# A nanobody against a MoaD/ThiS family protein

Target, from Candidatus Methanosuratincola sp.: MKVRVTYMAVLRGVSEIPEREIEFNGSTLGDLVEFLRATEPAALKSRMFDESSRMRADIVVFINDADSMLTGGMAAPLKDGDEVVFLPSVHGG

Starting nanobody: QVQLVESGGGLVQAGGSLRLSCAVSGRTSSVRSVGWFRQAPGKEREFVAGINWNRGSTYVADSAKGRFTISRDNAKNSVYLQMDSLKPEDTALYYCAALSLNFRRLMRYPEAYDYWGQGTQVTVSS

In silico complex, binder last:
């Protein structure tokens, strides 16, 4: 399937192409994240994933206009043409 | 590539009104949403209101709901924040910012915005 991936904030700064279409085998956010873990440059991966290869807790993921945690987390379904946004967000006062 | 300039700030008595303007220039075709944020001394920058460029859909933070209205003039590439029933708590430096996506839920995250204005001061006296 094919989705559009956008990296924002500090992820944009360490990404060569922060907005692009990604074609991968799978149907869920978890499948996409596994593909990105295998294919993205080291600088981007070190900011996205911790030493246990889990996505860092400060990264909010949107599938279209929905927070992925509300649609199933890593099990959240994806469709062709979906837009997936990775946003590191610092906590505020 | 995108410049934003705020204007319309000033000193106003509690209960009064101000209208802020945000002039957007440069590569405006990449702008999908505009948000207004504010920052009071010693506090974090907080979302006030946002507008979707194409649909004109608006979103207002709970603290401003019923008092503030956001609008856009497409011909002037400008966004406005009408602030009514102002309170001393509204005293802050107000910023507009441009976002390259039209996701409603992204509008409240300052980290999602790539371009920021310099800010305009709003001071509400009691």
């Amino acid at each position: 399937m094919k989705v559009r991936v956008t990296y924002m904030a500090v992820l944009r700064g360490v990404s060569e192409i922060p907005e692009r279409e990604i074609e991968f085998n799978g149907s869920t956010l978890g499948d996409l994240v596994e593909f990105l873990r295998a294919t993205e440059p080291a600088a981007l991966k070190s900011r996205m994933f911790d030493e246990s290869s889990r996505m860092r807790a400060d990264i909010v993921v949107f599938i279209n206009d929905a927070d992925s945690m509300l649609t199933g987390g890593m099990a959240a379904p994806l469709k062709d043409g979906d837009e997936v946004v990775f946003l590191p967000s610092v906590h505020g006062g | 590539q995108v410049q934003l300039v705020e204007s319309g700030g000033g000193l106003v008595q509690a209960g009064g009104s101000l209208r802020l303007s945000c002039a957007v220039s440069g590569r405006t075709s990449s702008v999908r949403s505009v948000g207004w944020f504010r920052q009071a001394p010693g506090k974090e920058r907080e979302f006030v209101a946002g507008i979707n460029w194409n649909r004109g859909s608006t979103y207002v933070a709970d603290s401003a709901k019923g008092r503030f209205t956001i609008s856009r003039d497409n011909a002037k590439n400008s966004v406005y924040l009408q602030m009514d029933s102002l309170k001393p708590e509204d005293t802050a430096l107000y910023y507009c910012a441009a976002l390259s996506l039209n996701f409603r839920r992204l509008m409240r995250y300052p980290e999602a915005y790539d371009y920021w204005g310099q800010g305009t001061q709003v001071t509400v006296s009691s």

The site centred on the target's strand residues F62, V85 and L87, a hydrophobic patch bordered by M8, R12 and polar loops containing D65 and S89. The nanobody engaged it through CDR3, where every substitution lay. Numbering is sequential along each chain. All structures and outcomes were computed, and none was tested experimentally.

1. The first mutant combined Y109F and A112F. Both original residues contacted target L87, and Y109 also met F62 and S89. Predicted binding was greatly reduced, with no reliable pose. The lost hydroxyl or crowding near L87 may have been responsible.

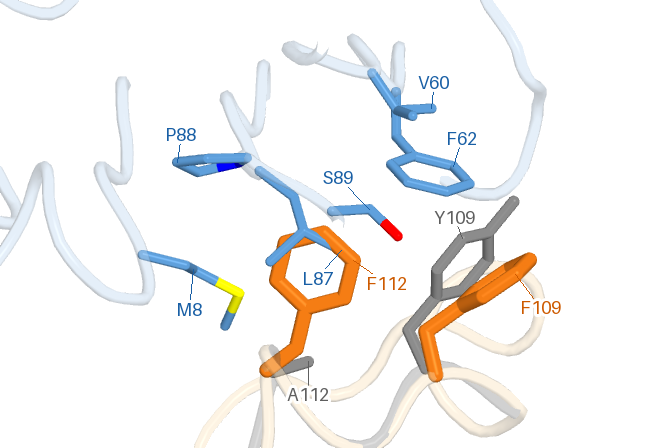
Y109F and A112F overlaid on the earlier pose near F62, L87 and S89, with old side chains gray, new ones orange and target residues blue. In every panel, a dashed line is a polar contact in that particular model; the text goes by what most predictions agree on, which may be fewer bonds.

2. R105E replaced an arginine that lay against target F62 and hydrogen-bonded to D65, while Y109P removed the ring beside L87. The mutant underperformed badly in silico and had no dependable pose. Glutamate might repel D65, and proline might distort the loop.

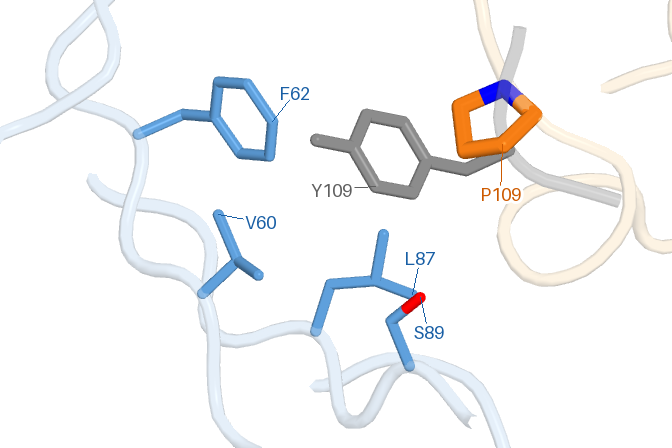
Y109P overlaid on the earlier pose near target F62, L87 and S89.

3. F103L altered a ring touching target F62, N64, D65, E83 and V85, and E111V removed a hydrogen-bond partner of S89. Predicted affinity was far lower, and the pose uncertain. Leucine probably covered less surface, and valine's side chain cannot hydrogen-bond.

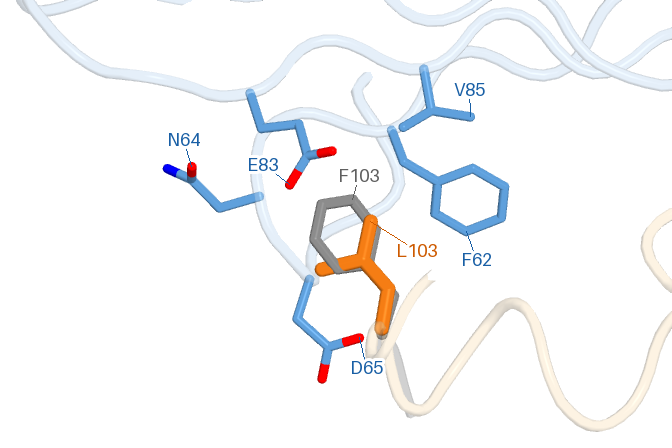
F103L with target F62, D65 and V85.

4. F103Y and Y109V changed both aromatic residues that met target F62. The modelled interface deteriorated sharply, leaving no convincing pose. The added hydroxyl may have fitted poorly, or valine may have been too short.

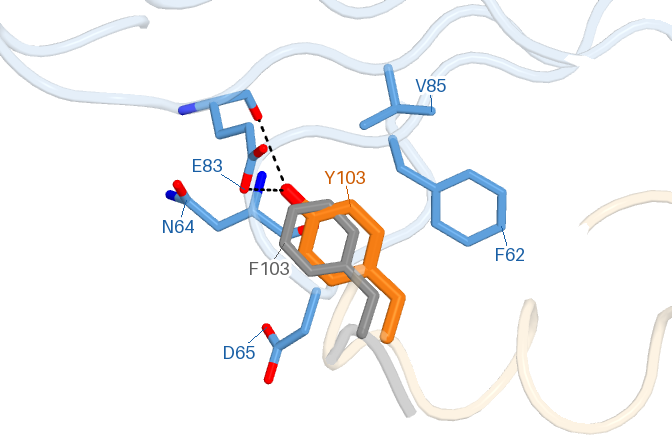
F103Y with target F62, N64 and E83.

5. Y109M and E111F replaced the two residues touching target S89. The pair was predicted to be very harmful, and its placement was unreliable. Both side chains lost their polar ends, which perhaps suited this loop poorly.

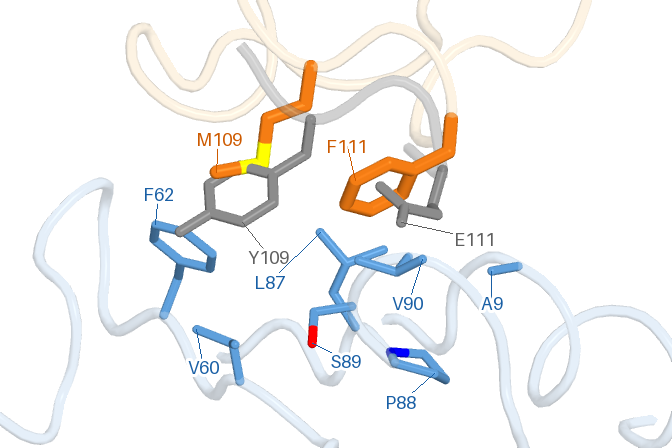
Y109M and E111F with target L87, S89 and V90.

6. F103Y recurred with Y109R, again altering both rings on target F62. Predicted binding fell steeply, and no trustworthy pose emerged. A charge over the hydrophobic patch could be costly, although F103Y remained a suspect too.

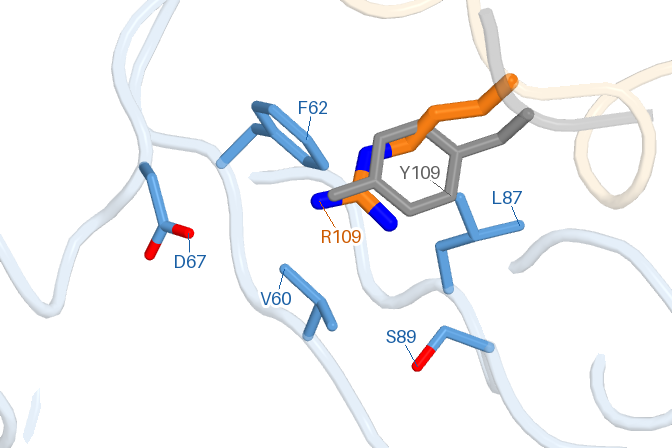
Y109R with target F62, D67 and L87.

7. F103S and R105G shortened two residues resting on target F62 and D65. This mutant fared far worse in silico, without a credible pose. Much contact surface was presumably lost, and glycine may have loosened the loop.

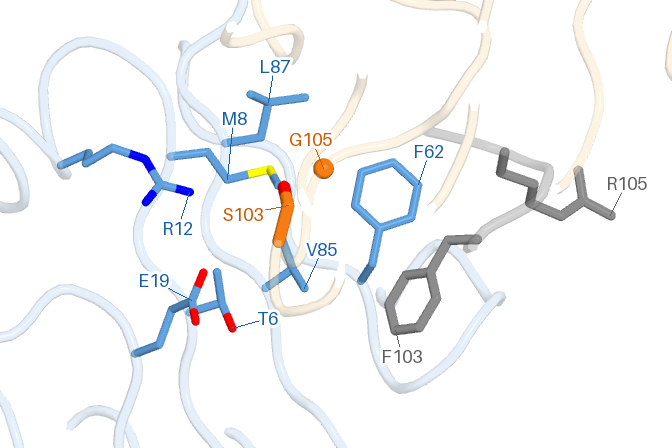
F103S and R105G overlaid on the earlier pose near target F62 and V85.

8. L99G removed a side chain that grazed target M8, and R104K changed a residue whose backbone hydrogen-bonded to D65. Predicted binding was essentially unchanged, so the starting design remained the current lead. K104 kept that bond, which needs no particular side chain. Positions 99, 101 and 106 lost contact with M8, and R105 lost a bond to the D65 backbone, at little apparent net cost.

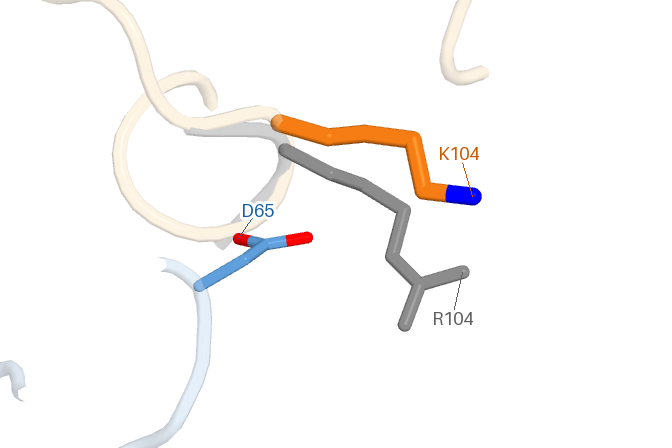
R104K with target D65.

9. L101S replaced a leucine resting on target M8, and D114Q an aspartate salt-bridged to R12. Predicted affinity was higher, and the mutant became the current lead. S101 only brushed M8, while Q114 lay against R12 without the charge pairing. These lighter contacts did not explain the gain, but suggested that neither original interaction was essential.

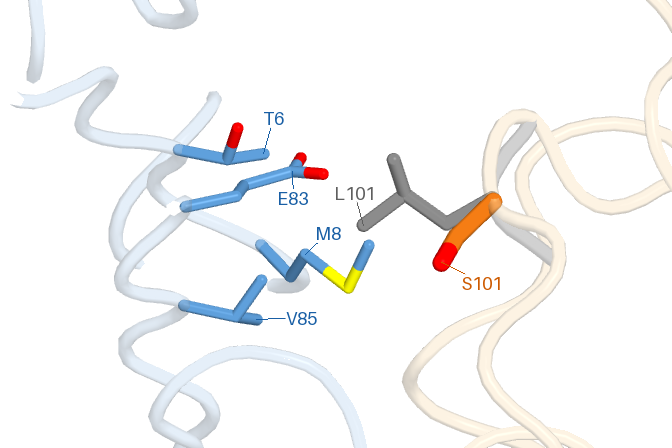
L101S with target M8 and V85.

10. S100Y enlarged a residue that skimmed target E19, and L106Y one nestled against M8, F62 and V85. The modelled interface deteriorated severely against the current lead, and the pose was undetermined. Either ring may have been too bulky.

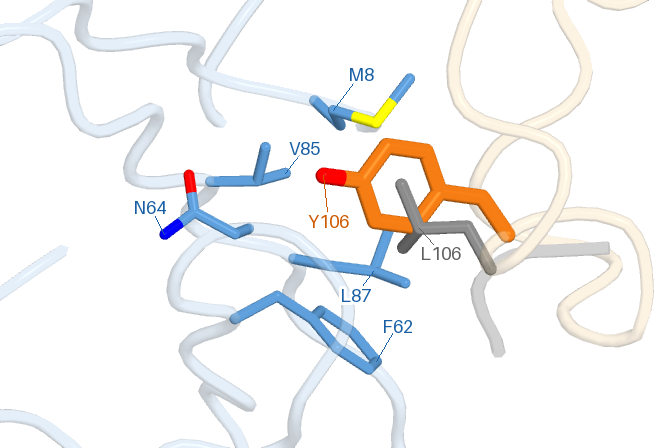
L106Y with target M8, F62 and V85.

11. R104T changed the residue bonded through its backbone to target D65, and P110V one with no stable target contact. The mutant outperformed the current lead in silico and replaced it. T104 retained the bond, V110 made no lasting contact, and E111 gained a hydrogen bond to the backbone of target V90. Removing proline may have let the loop adjust, though neither substitution was tested alone.

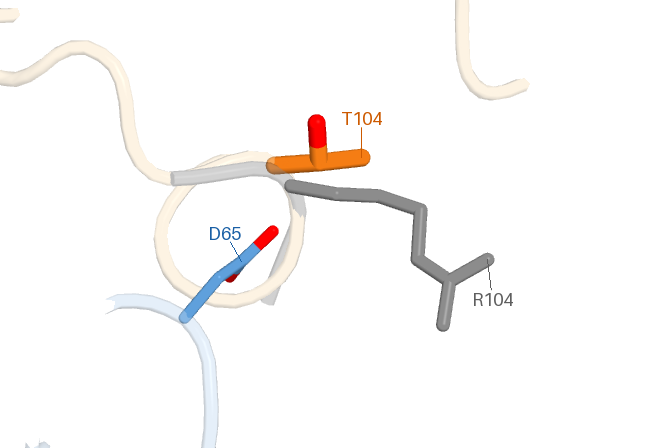
R104T with target D65.

12. E111N shortened the residue bonded to target S89 and V90, and Q114A trimmed the one touching R12. Predicted binding was markedly reduced. N111 instead met A9 and bonded to the P88 backbone, while A114 lost contact with the target. Weakening both edges of the site together may have been the problem.

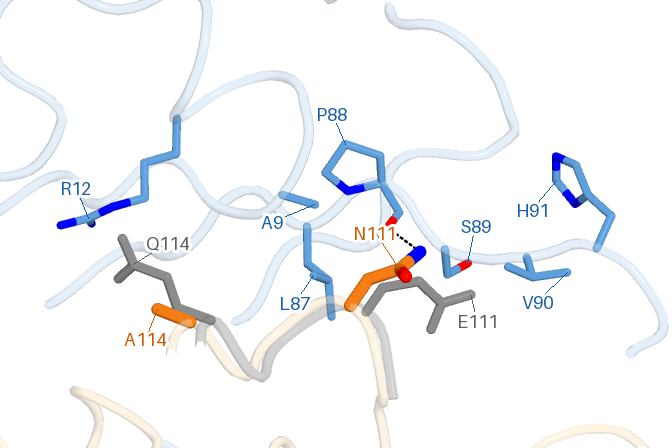
E111N and Q114A with target R12, P88 and S89.

13. R105H replaced the arginine on target F62 and D65, and E111S the glutamate bonded to S89 and V90. The pair was predicted to be harmless, but did not displace the current lead. H105 left F62 and made additional hydrogen bonds to D65, while S111 bonded to the P88 backbone. The new bonds plausibly offset those lost.

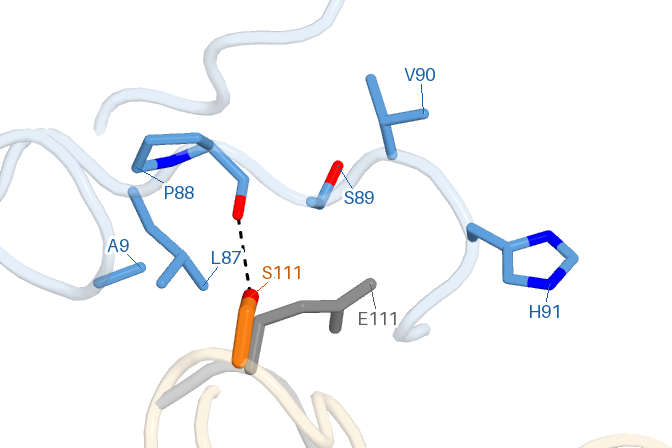
E111S with target P88, S89 and V90.

14. N102D altered a residue without persistent target contact, and L106I reshaped the side chain on target M8, F62 and V85. Predicted binding improved, and both were carried forward. I106 kept M8 and F62 but exchanged V85 for L87, and R105 no longer touched F62. Isoleucine's branching may have fitted the patch better, although D102, still out of contact, could have acted indirectly.

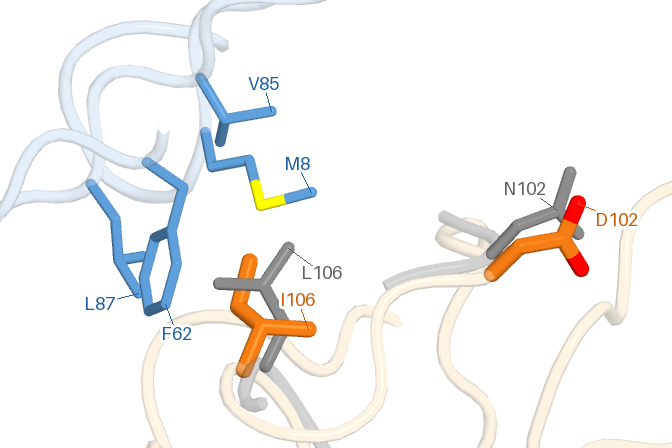
N102D and L106I with target M8, F62 and L87.

15. Y109N replaced the ring now spanning target V60, F62, L87 and S89, and E111S the glutamate bonded to S89 and V90. Predicted affinity was much lower, with no settled pose. Because E111S had been tolerated alongside R105H, losing the tyrosine was the likelier cause.

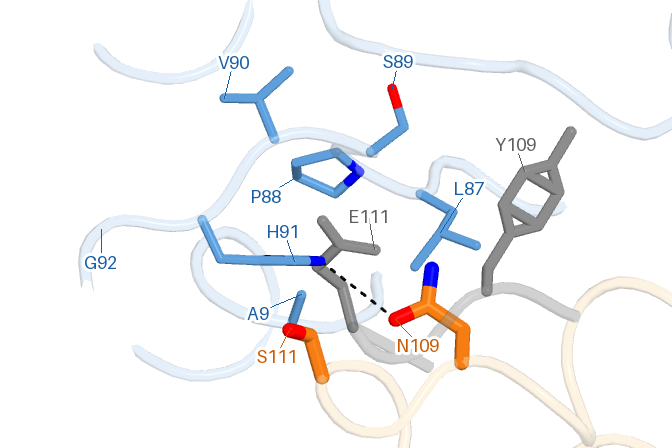
Y109N and E111S with target L87, P88 and S89.

16. F103L, at the ring reaching from target F62 to V85, was paired with V110A, at a position without steady contact. The mutant underperformed the current lead in silico. L103 kept N64 and D65 but lost F62, E83 and V85, suggesting that leucine could not span the same surface.

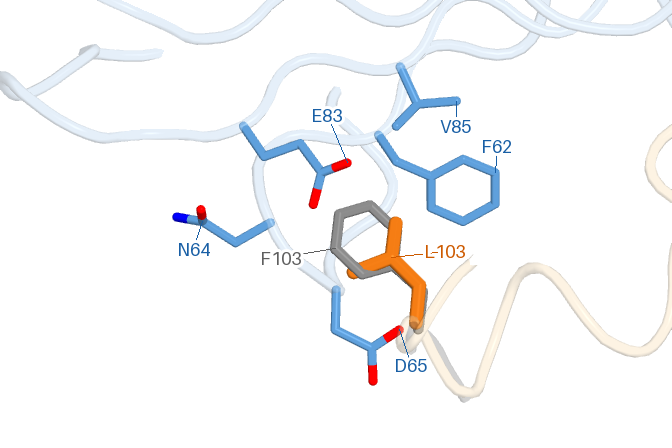
F103L with target F62, N64, D65 and V85.

17. F103S removed that same ring, and T104R restored arginine where the backbone bonded to target D65. Predicted binding dropped drastically, and the pose was unresolved. Earlier leads had accommodated R104, which pointed to the missing ring.

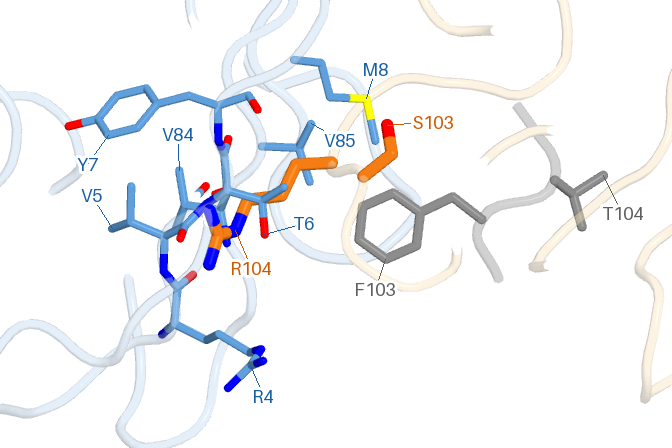
F103S and T104R overlaid on the earlier pose near target M8 and V85.

18. F103L was combined with E111R, altering the contacts around target F62 and the bonds to S89 and V90. The modelled interface deteriorated greatly, with no secure pose. The loss exceeded that with F103L and V110A, hinting that arginine added a penalty.

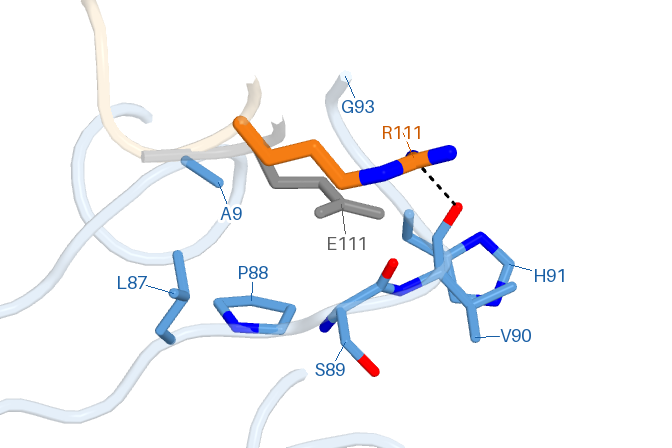
E111R with target P88, S89 and V90.

The best design was mutant 14, carrying L101S, N102D, R104T, L106I, P110V and D114Q. It far outperformed the start in silico, although its predicted interface was only moderately confident.

Final nanobody: QVQLVESGGGLVQAGGSLRLSCAVSGRTSSVRSVGWFRQAPGKEREFVAGINWNRGSTYVADSAKGRFTISRDNAKNSVYLQMDSLKPEDTALYYCAALSSDFTRIMRYVEAYQYWGQGTQVTVSS

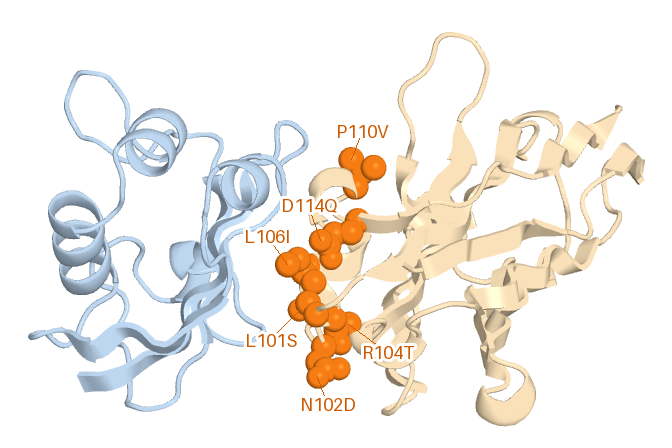
The final complex, with the target pale blue, the nanobody pale orange and side chains differing from the start as orange spheres.

The predictions favored two aromatic residues flanking an aliphatic one: binder F103 on target F62 and V85, Y109 on V60 through F62 to L87, and I106 against M8, F62 and L87. Every mutant replacing F103 or Y109 fared worse, even with conservative changes, although each carried a second substitution. Added bulk at 100 and 106, or at 112 beside target L87, appeared only in poorly rated mutants.

Around this core, the predictions favored hydrogen bonds. Binder positions 104 and 105 held target D65 through their backbones, with threonine at 104 in the best design and arginine or histidine acceptable at 105. Glutamate at 111 reached target S89 and V90, and serine was tolerated there alongside H105. Neutral Q114 sufficed against target R12. Glutamate or glycine at 105, and asparagine, arginine or hydrophobic residues at 111, occurred only in disfavored pairs and are best avoided on this evidence.